Side-chain changes in a minibinder designed against a tetratricopeptide repeat protein

The target was a tetratricopeptide repeat protein from Pseudomonadota, possibly a single domain of it.

Target sequence: DNADIYNSRCWLRATTGTDLKGALEDCNNSLKLKPDEANTLDSRGLVNTKLGLYDKAVADYSAALKLKETAGALYGRGLAKRLGGDKEGGDIDIARAVKIDANVGKDYSSYGL

Starting binder sequence: MSEIVKTIIELIPLILIVVEKFLKKVKEKGGKKAYKEYEEEVNRRGFRPADIIILKILRELAKKLKDDDKDDKN

All structures and binding effects described here were predicted rather than measured, and they could be mistaken.

The first trial made Lys21Leu and Arg48Trp in the starting binder, the initial template. Lys21 had no steady target contact, whereas the loop residue Arg48 lay against target Trp11 and Asn39, hydrogen-bonded to Ser43 and the Asn39 backbone, and formed a salt bridge with Asp42. In simulations, the variant bound far less favorably than the template. It could not be placed reliably on the target. Loss of the arginine's polar network was a plausible cause, although Lys21Leu may have contributed.

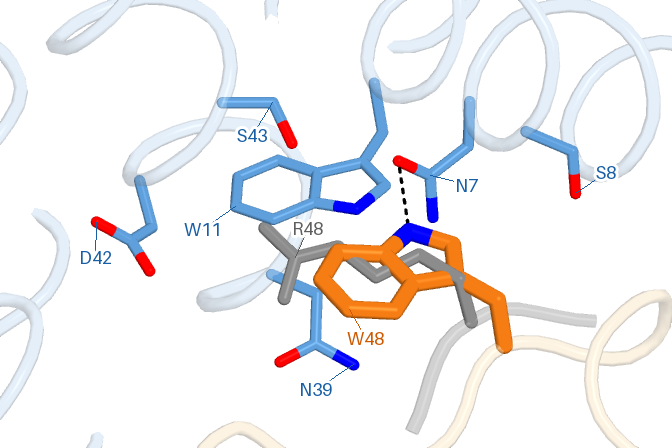
Arg48Trp near target Trp11, Asn39, Asp42 and Ser43, with the old side chain in gray, the new one in orange and target residues in blue. Here and below, any dashes link polar atoms that lie close in one sampled model; a bond that most other predictions lack is treated as absent in the text.

Phe47Trp altered the neighboring loop residue, whose backbone hydrogen-bonded to target Asn39. The predicted effect on binding was about neutral, and the template was retained. Trp47 kept the bond, which needs no particular side chain. Elsewhere, binder Ile54 reached target Leu12, and binder Arg48 lost its salt bridge.

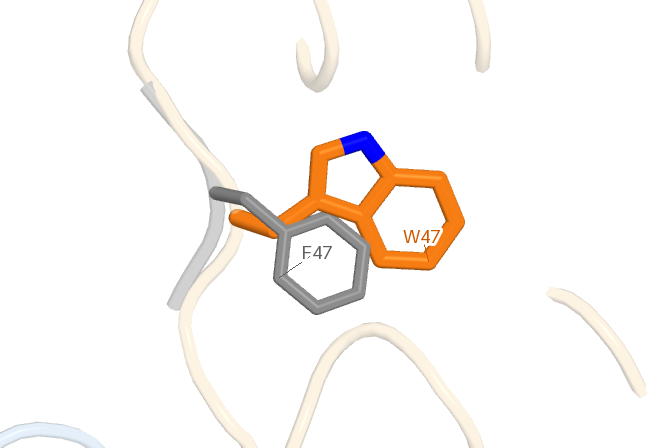
Phe47Trp, with no target residue close enough to be drawn.

Val5Thr changed a position in binder helix 1 that had no steady contact with the target. With this change, the modeled complex seemed more tightly bound, and the variant became the template. Thr5 made no steady contact either, so the contacts did not explain the gain.

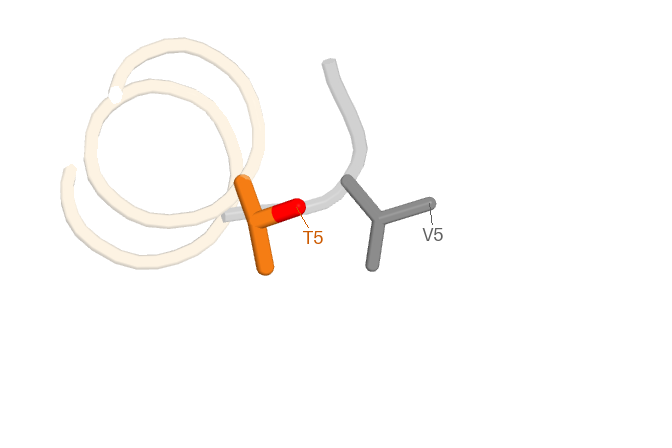
Val5Thr, with the old binder laid onto the new pose and no target residue near enough to draw.

Arg48Ala shortened the binder side chain that engaged target Trp11, Asn39, Asp42 and Ser43. Predicted affinity fell relative to the template, and the change was dropped. Ala48 only grazed target Asn7, Ser8 and Asn39. This single change suggested that the site favored a long side chain able to donate hydrogen bonds.

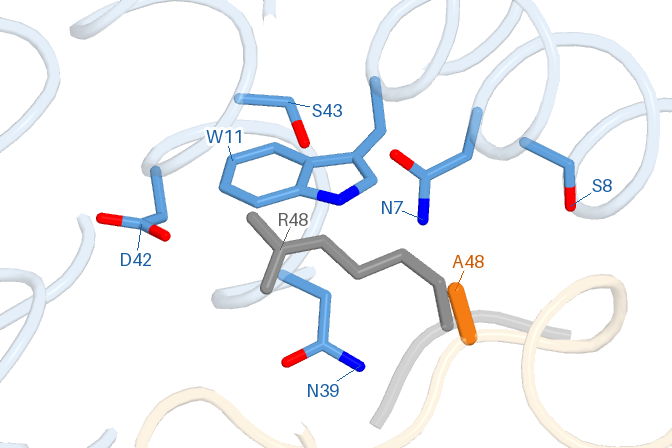
Arg48Ala near target Asn7, Ser8, Trp11, Asn39, Asp42 and Ser43.

The next trial combined Thr7Arg and Phe47Met. Thr7, in helix 1, rested against target Ile5, Tyr6 and Arg9, and Phe47 made its backbone bond to target Asn39. When modeled, the pair appeared to leave binding essentially unaffected, and it was not kept. Arg7 touched only target Ile5, and binder Glu10 lost a salt bridge to target Arg13. Met47 preserved the backbone bond, again suggesting a tolerant position.

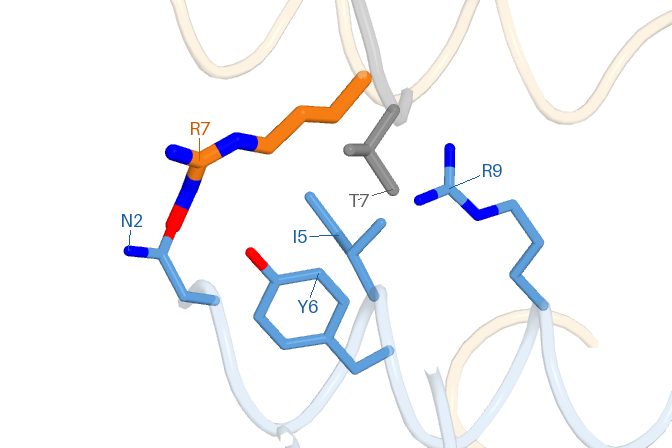
Thr7Arg near target Asn2, Ile5, Tyr6 and Arg9.

Glu10Ile and Glu41Asp were then made together. Glu10, in helix 1, formed salt bridges with target Arg9 and Arg13. Glu41, in helix 2, lay against target Tyr111 and the like-charged Asp107, and hydrogen-bonded to the tyrosine. The simulated variant bound far less favorably than the template, which was retained. No dependable binding geometry emerged. Isoleucine cannot pair with the arginines, and aspartate may have been too short to reach the tyrosine, but the two effects could not be separated.

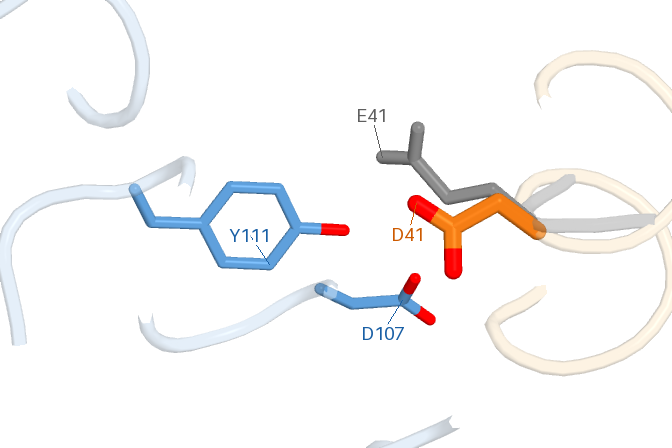
Glu41Asp near target Asp107 and Tyr111, with the variant laid onto the earlier pose.

Arg45His replaced a helix 2 residue that touched only target Trp11. The computed effect on binding was positive, and the change was carried forward. His45 kept that contact, added target Gly72, Asp107, Tyr108 and Tyr111, and hydrogen-bonded to Asp107 and Tyr111. Binder Ile54 also met target Leu12. The compact, polar ring probably fitted among these aromatic residues better than the long arginine had.

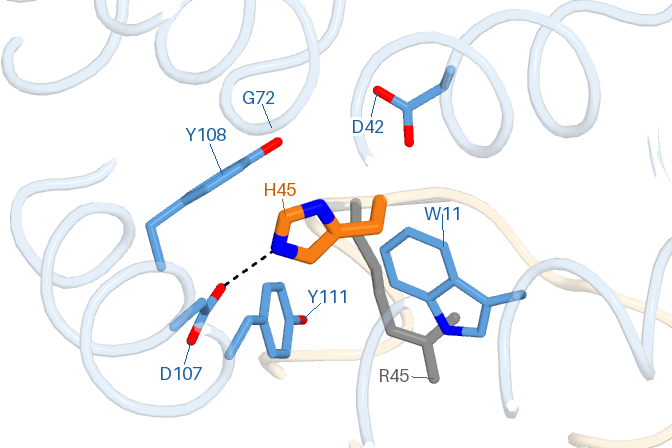
Arg45His among target Trp11, Gly72, Asp107, Tyr108 and Tyr111.

Glu10Phe was paired with Ala50Arg. In the template, Glu10 formed a salt bridge with target Arg13, and the backbone of Ala50, in helix 3, hydrogen-bonded to target Ser8. With both changes, the predicted complex seemed much more loosely bound, and neither was kept. The binder's placement was too uncertain to assign contacts. Removal of the acid at position 10 was again a possible cause, as was the new positive charge at position 50.

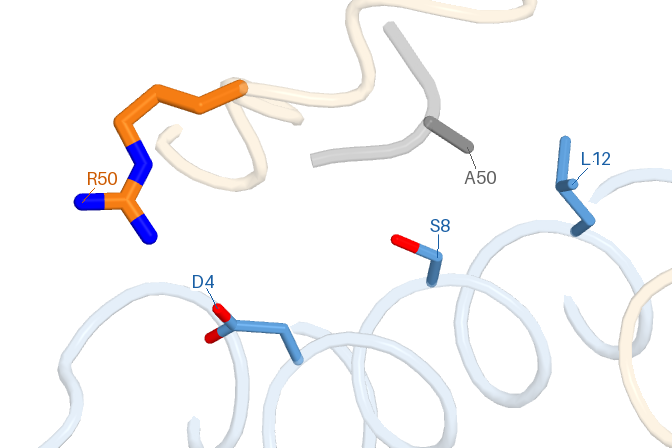
Ala50Arg near target Asp4, Ser8 and Leu12, with the variant laid onto the earlier pose.

Ile4Thr and Pro49Ile changed residues in helices 1 and 3 that touched target Asn2 and Asp4, respectively. Predicted affinity rose, and this variant became the template. Thr4 hydrogen-bonded to target Asn2. Ile49 contacted target Asp4 and Ile5 and made a backbone hydrogen bond to Ser8, while binder Arg48 gained contact with target Asn7. Replacing proline frees a backbone amide, which may have allowed the bond to Ser8, but either change could have supplied the gain.

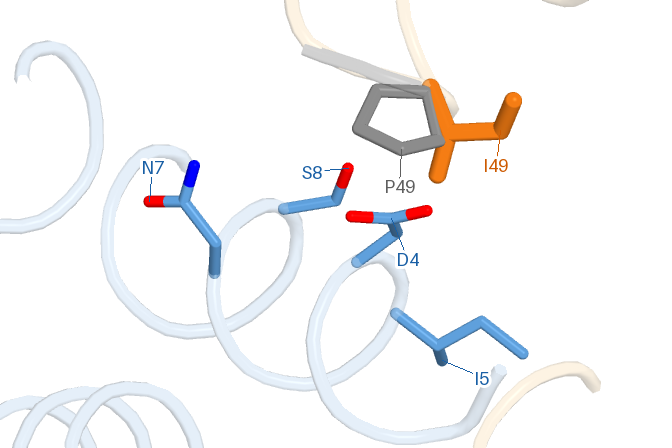
Pro49Ile near target Asp4, Ile5, Asn7 and Ser8.

Thr4Val and Arg48His followed. Thr4 held its hydrogen bond to target Asn2, and Arg48 engaged target Asn7, Trp11, Asn39, Asp42 and Ser43. In the model, the pair appeared to impair binding, and the template was unchanged. Val4, lacking a hydroxyl, merely brushed target Asn2 and Ile5. His48 retained target Asn7, Trp11 and Ser43 but lost Asn39 and Asp42, and binder Leu14 lost target Thr18. Lost polar bonds at either changed position may have been responsible.

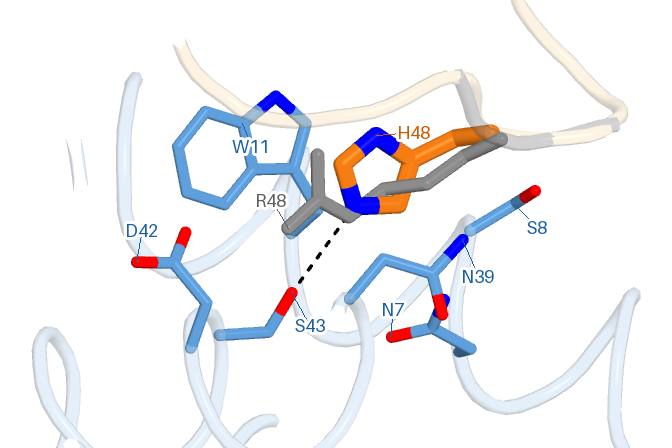
Arg48His near target Asn7, Trp11, Asn39, Asp42 and Ser43.

Ala50Ser added a hydroxyl to the binder residue whose backbone bonded to target Ser8. In simulations, the variant bound about as favorably as the template and was not adopted. Ser50 kept the backbone bond and added a side-chain bond to the same serine, perhaps gaining no more than it gave up in bonds to water.

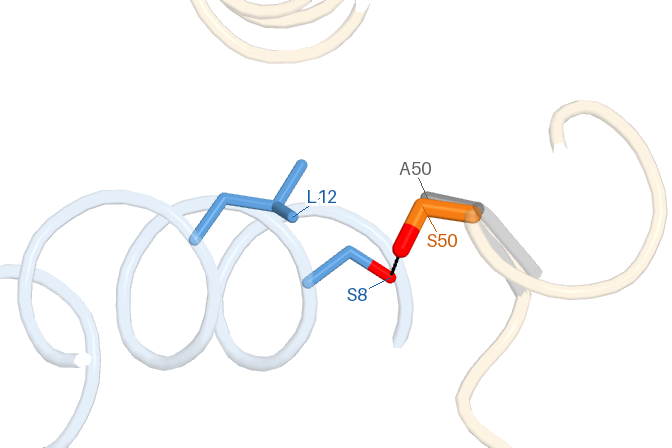
Ala50Ser near target Ser8 and Leu12.

Thr7Ile and Glu10Asp were introduced together in helix 1. Thr7 touched target Ile5, Tyr6 and Arg9, and Glu10 lay against Arg9 and formed a salt bridge with it. The predicted effect on binding was positive, and both changes entered the template. Ile7 kept the same partners, while Asp10 bridged to both target Arg9 and Arg13. Binder Glu3 gained contact and a hydrogen bond with target Tyr6, and binder Ile8 lost target Ile5. More nonpolar packing, a better-placed acid or both may have helped.

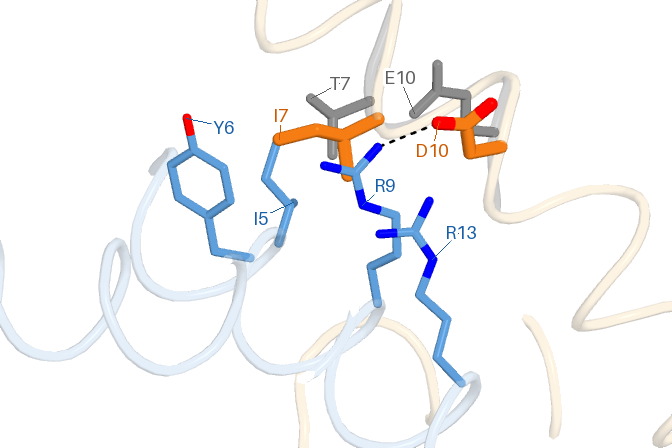
Thr7Ile and Glu10Asp near target Ile5, Tyr6, Arg9 and Arg13.

Ile7Asp was combined with Phe47Tyr. Ile7 covered target Ile5, Tyr6 and Arg9, and Phe47 bonded to target Asn39 through its backbone. With these changes, the modeled complex seemed more loosely bound, and the template was kept. Asp7 formed a salt bridge with target Arg9 but left Ile5 and Tyr6, while Tyr47 kept the backbone bond. Binder Glu3 lost target Tyr6, and binder Ile8 replaced Ile49 against target Ile5. Given the earlier tolerance at position 47, a charge beside this nonpolar patch was the likelier cause.

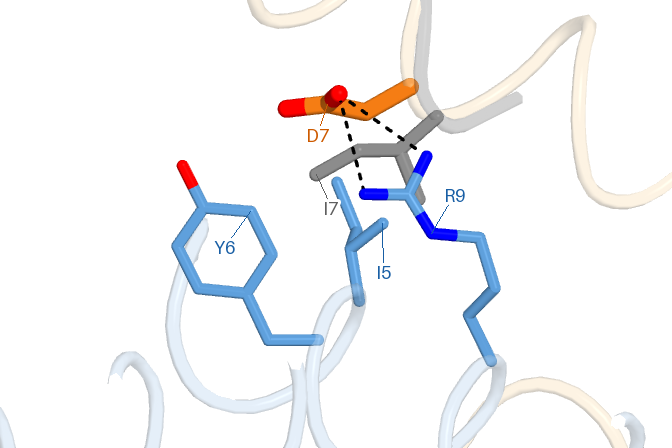
Ile7Asp near target Ile5, Tyr6 and Arg9.

Leu14Ala trimmed a helix 1 residue that sat against target Leu12, Arg13 and Thr18. Computed affinity fell sharply, and the change was discarded. Ala14 reached only target Leu12. Binder Leu11 and Lys21 gained contacts with target Leu12 and the Ser110 backbone, respectively, while binder Glu3 and Ile49 lost packing against target Tyr6 and Ile5. Leucine's nonpolar bulk probably helped to seat the helix.

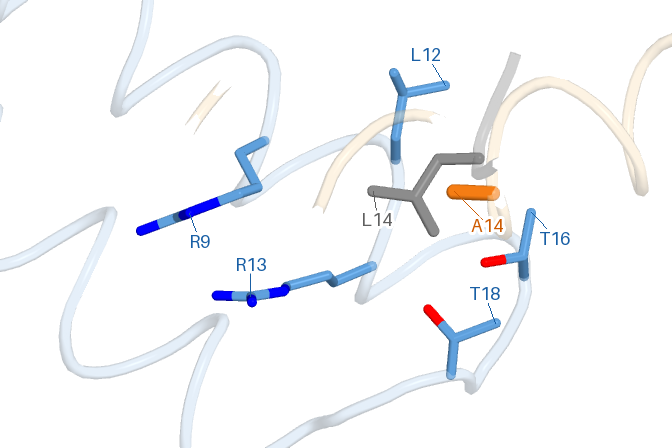
Leu14Ala near target Leu12, Arg13, Thr16 and Thr18.

Leu14Met and Glu41Asn were made together. Leu14 contacted target Leu12, Arg13 and Thr18, and Glu41 lay against target Asp107 and Tyr111, hydrogen-bonding to the latter. As modeled, the pair appeared to weaken binding and was not carried forward. Met14 kept the leucine's partners. Asn41 removed the like-charge pairing and hydrogen-bonded to both target residues, but no longer packed against Tyr111. That loss or methionine's greater flexibility might have mattered, though the contacts gave no clear explanation.

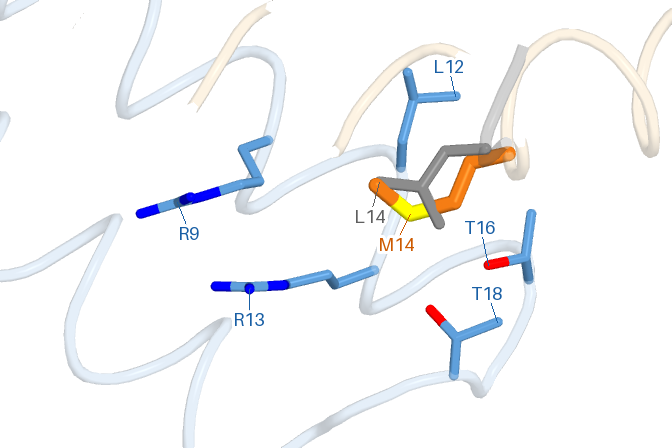
Leu14Met near target Leu12, Arg13, Thr16 and Thr18.

Ala50Met enlarged the helix 3 residue whose backbone bonded to target Ser8. The simulated variant bound about as favorably as the template, which was retained. Met50 kept the bond and leaned on the serine, while binder Glu3 and Asp10 lost packing against target Tyr6 and Arg9. As with serine, the backbone seemed to matter more than the side chain.

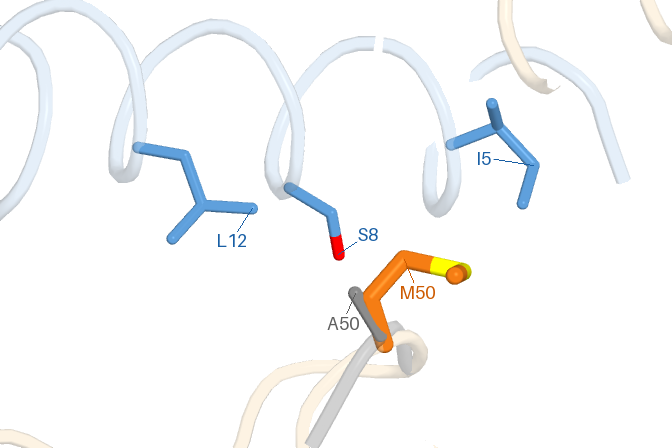
Ala50Met near target Ile5, Ser8 and Leu12.

The best design overall carried Ile4Thr, Val5Thr, Thr7Ile, Glu10Asp, Arg45His and Pro49Ile. It was predicted to bind far better than the starting binder, with a confidently modeled interface.

Final binder sequence: MSETTKIIIDLIPLILIVVEKFLKKVKEKGGKKAYKEYEEEVNRHGFRIADIIILKILRELAKKLKDDDKDDKN

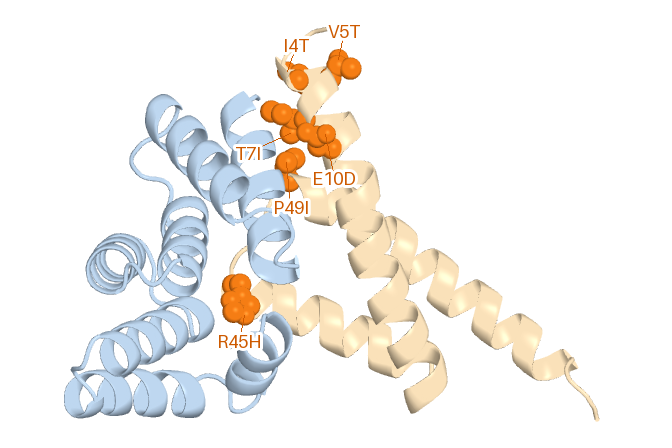
The final complex, with the target in pale blue, the binder in pale orange and side chains that differ from the start as orange spheres.

Against this target, the predictions favored leucine at binder position 14 against target Leu12, Arg13 and Thr18, arginine at 48 among target Asn39, Asp42 and Ser43, and histidine at 45 among target Trp11, Asp107 and Tyr111. Each was supported by a single change, as was the unexplained preference for threonine at 5. Paired changes pointed less firmly to an acid at 10 facing target Arg9 and Arg13, isoleucine at 7 and 49 over target Ile5, a hydroxyl at 4 for target Asn2, and glutamate at 41 beside target Tyr111. Binder positions 47 and 50 bonded through their backbones and accepted several uncharged side chains.

The predictions argued against trimming binder Leu14 or replacing Arg48 and, more tentatively, against a nonpolar residue at 10, an acid at 7, a shorter side chain at 41 or arginine at 50. An added hydrogen bond or salt bridge did not by itself ensure better predicted binding.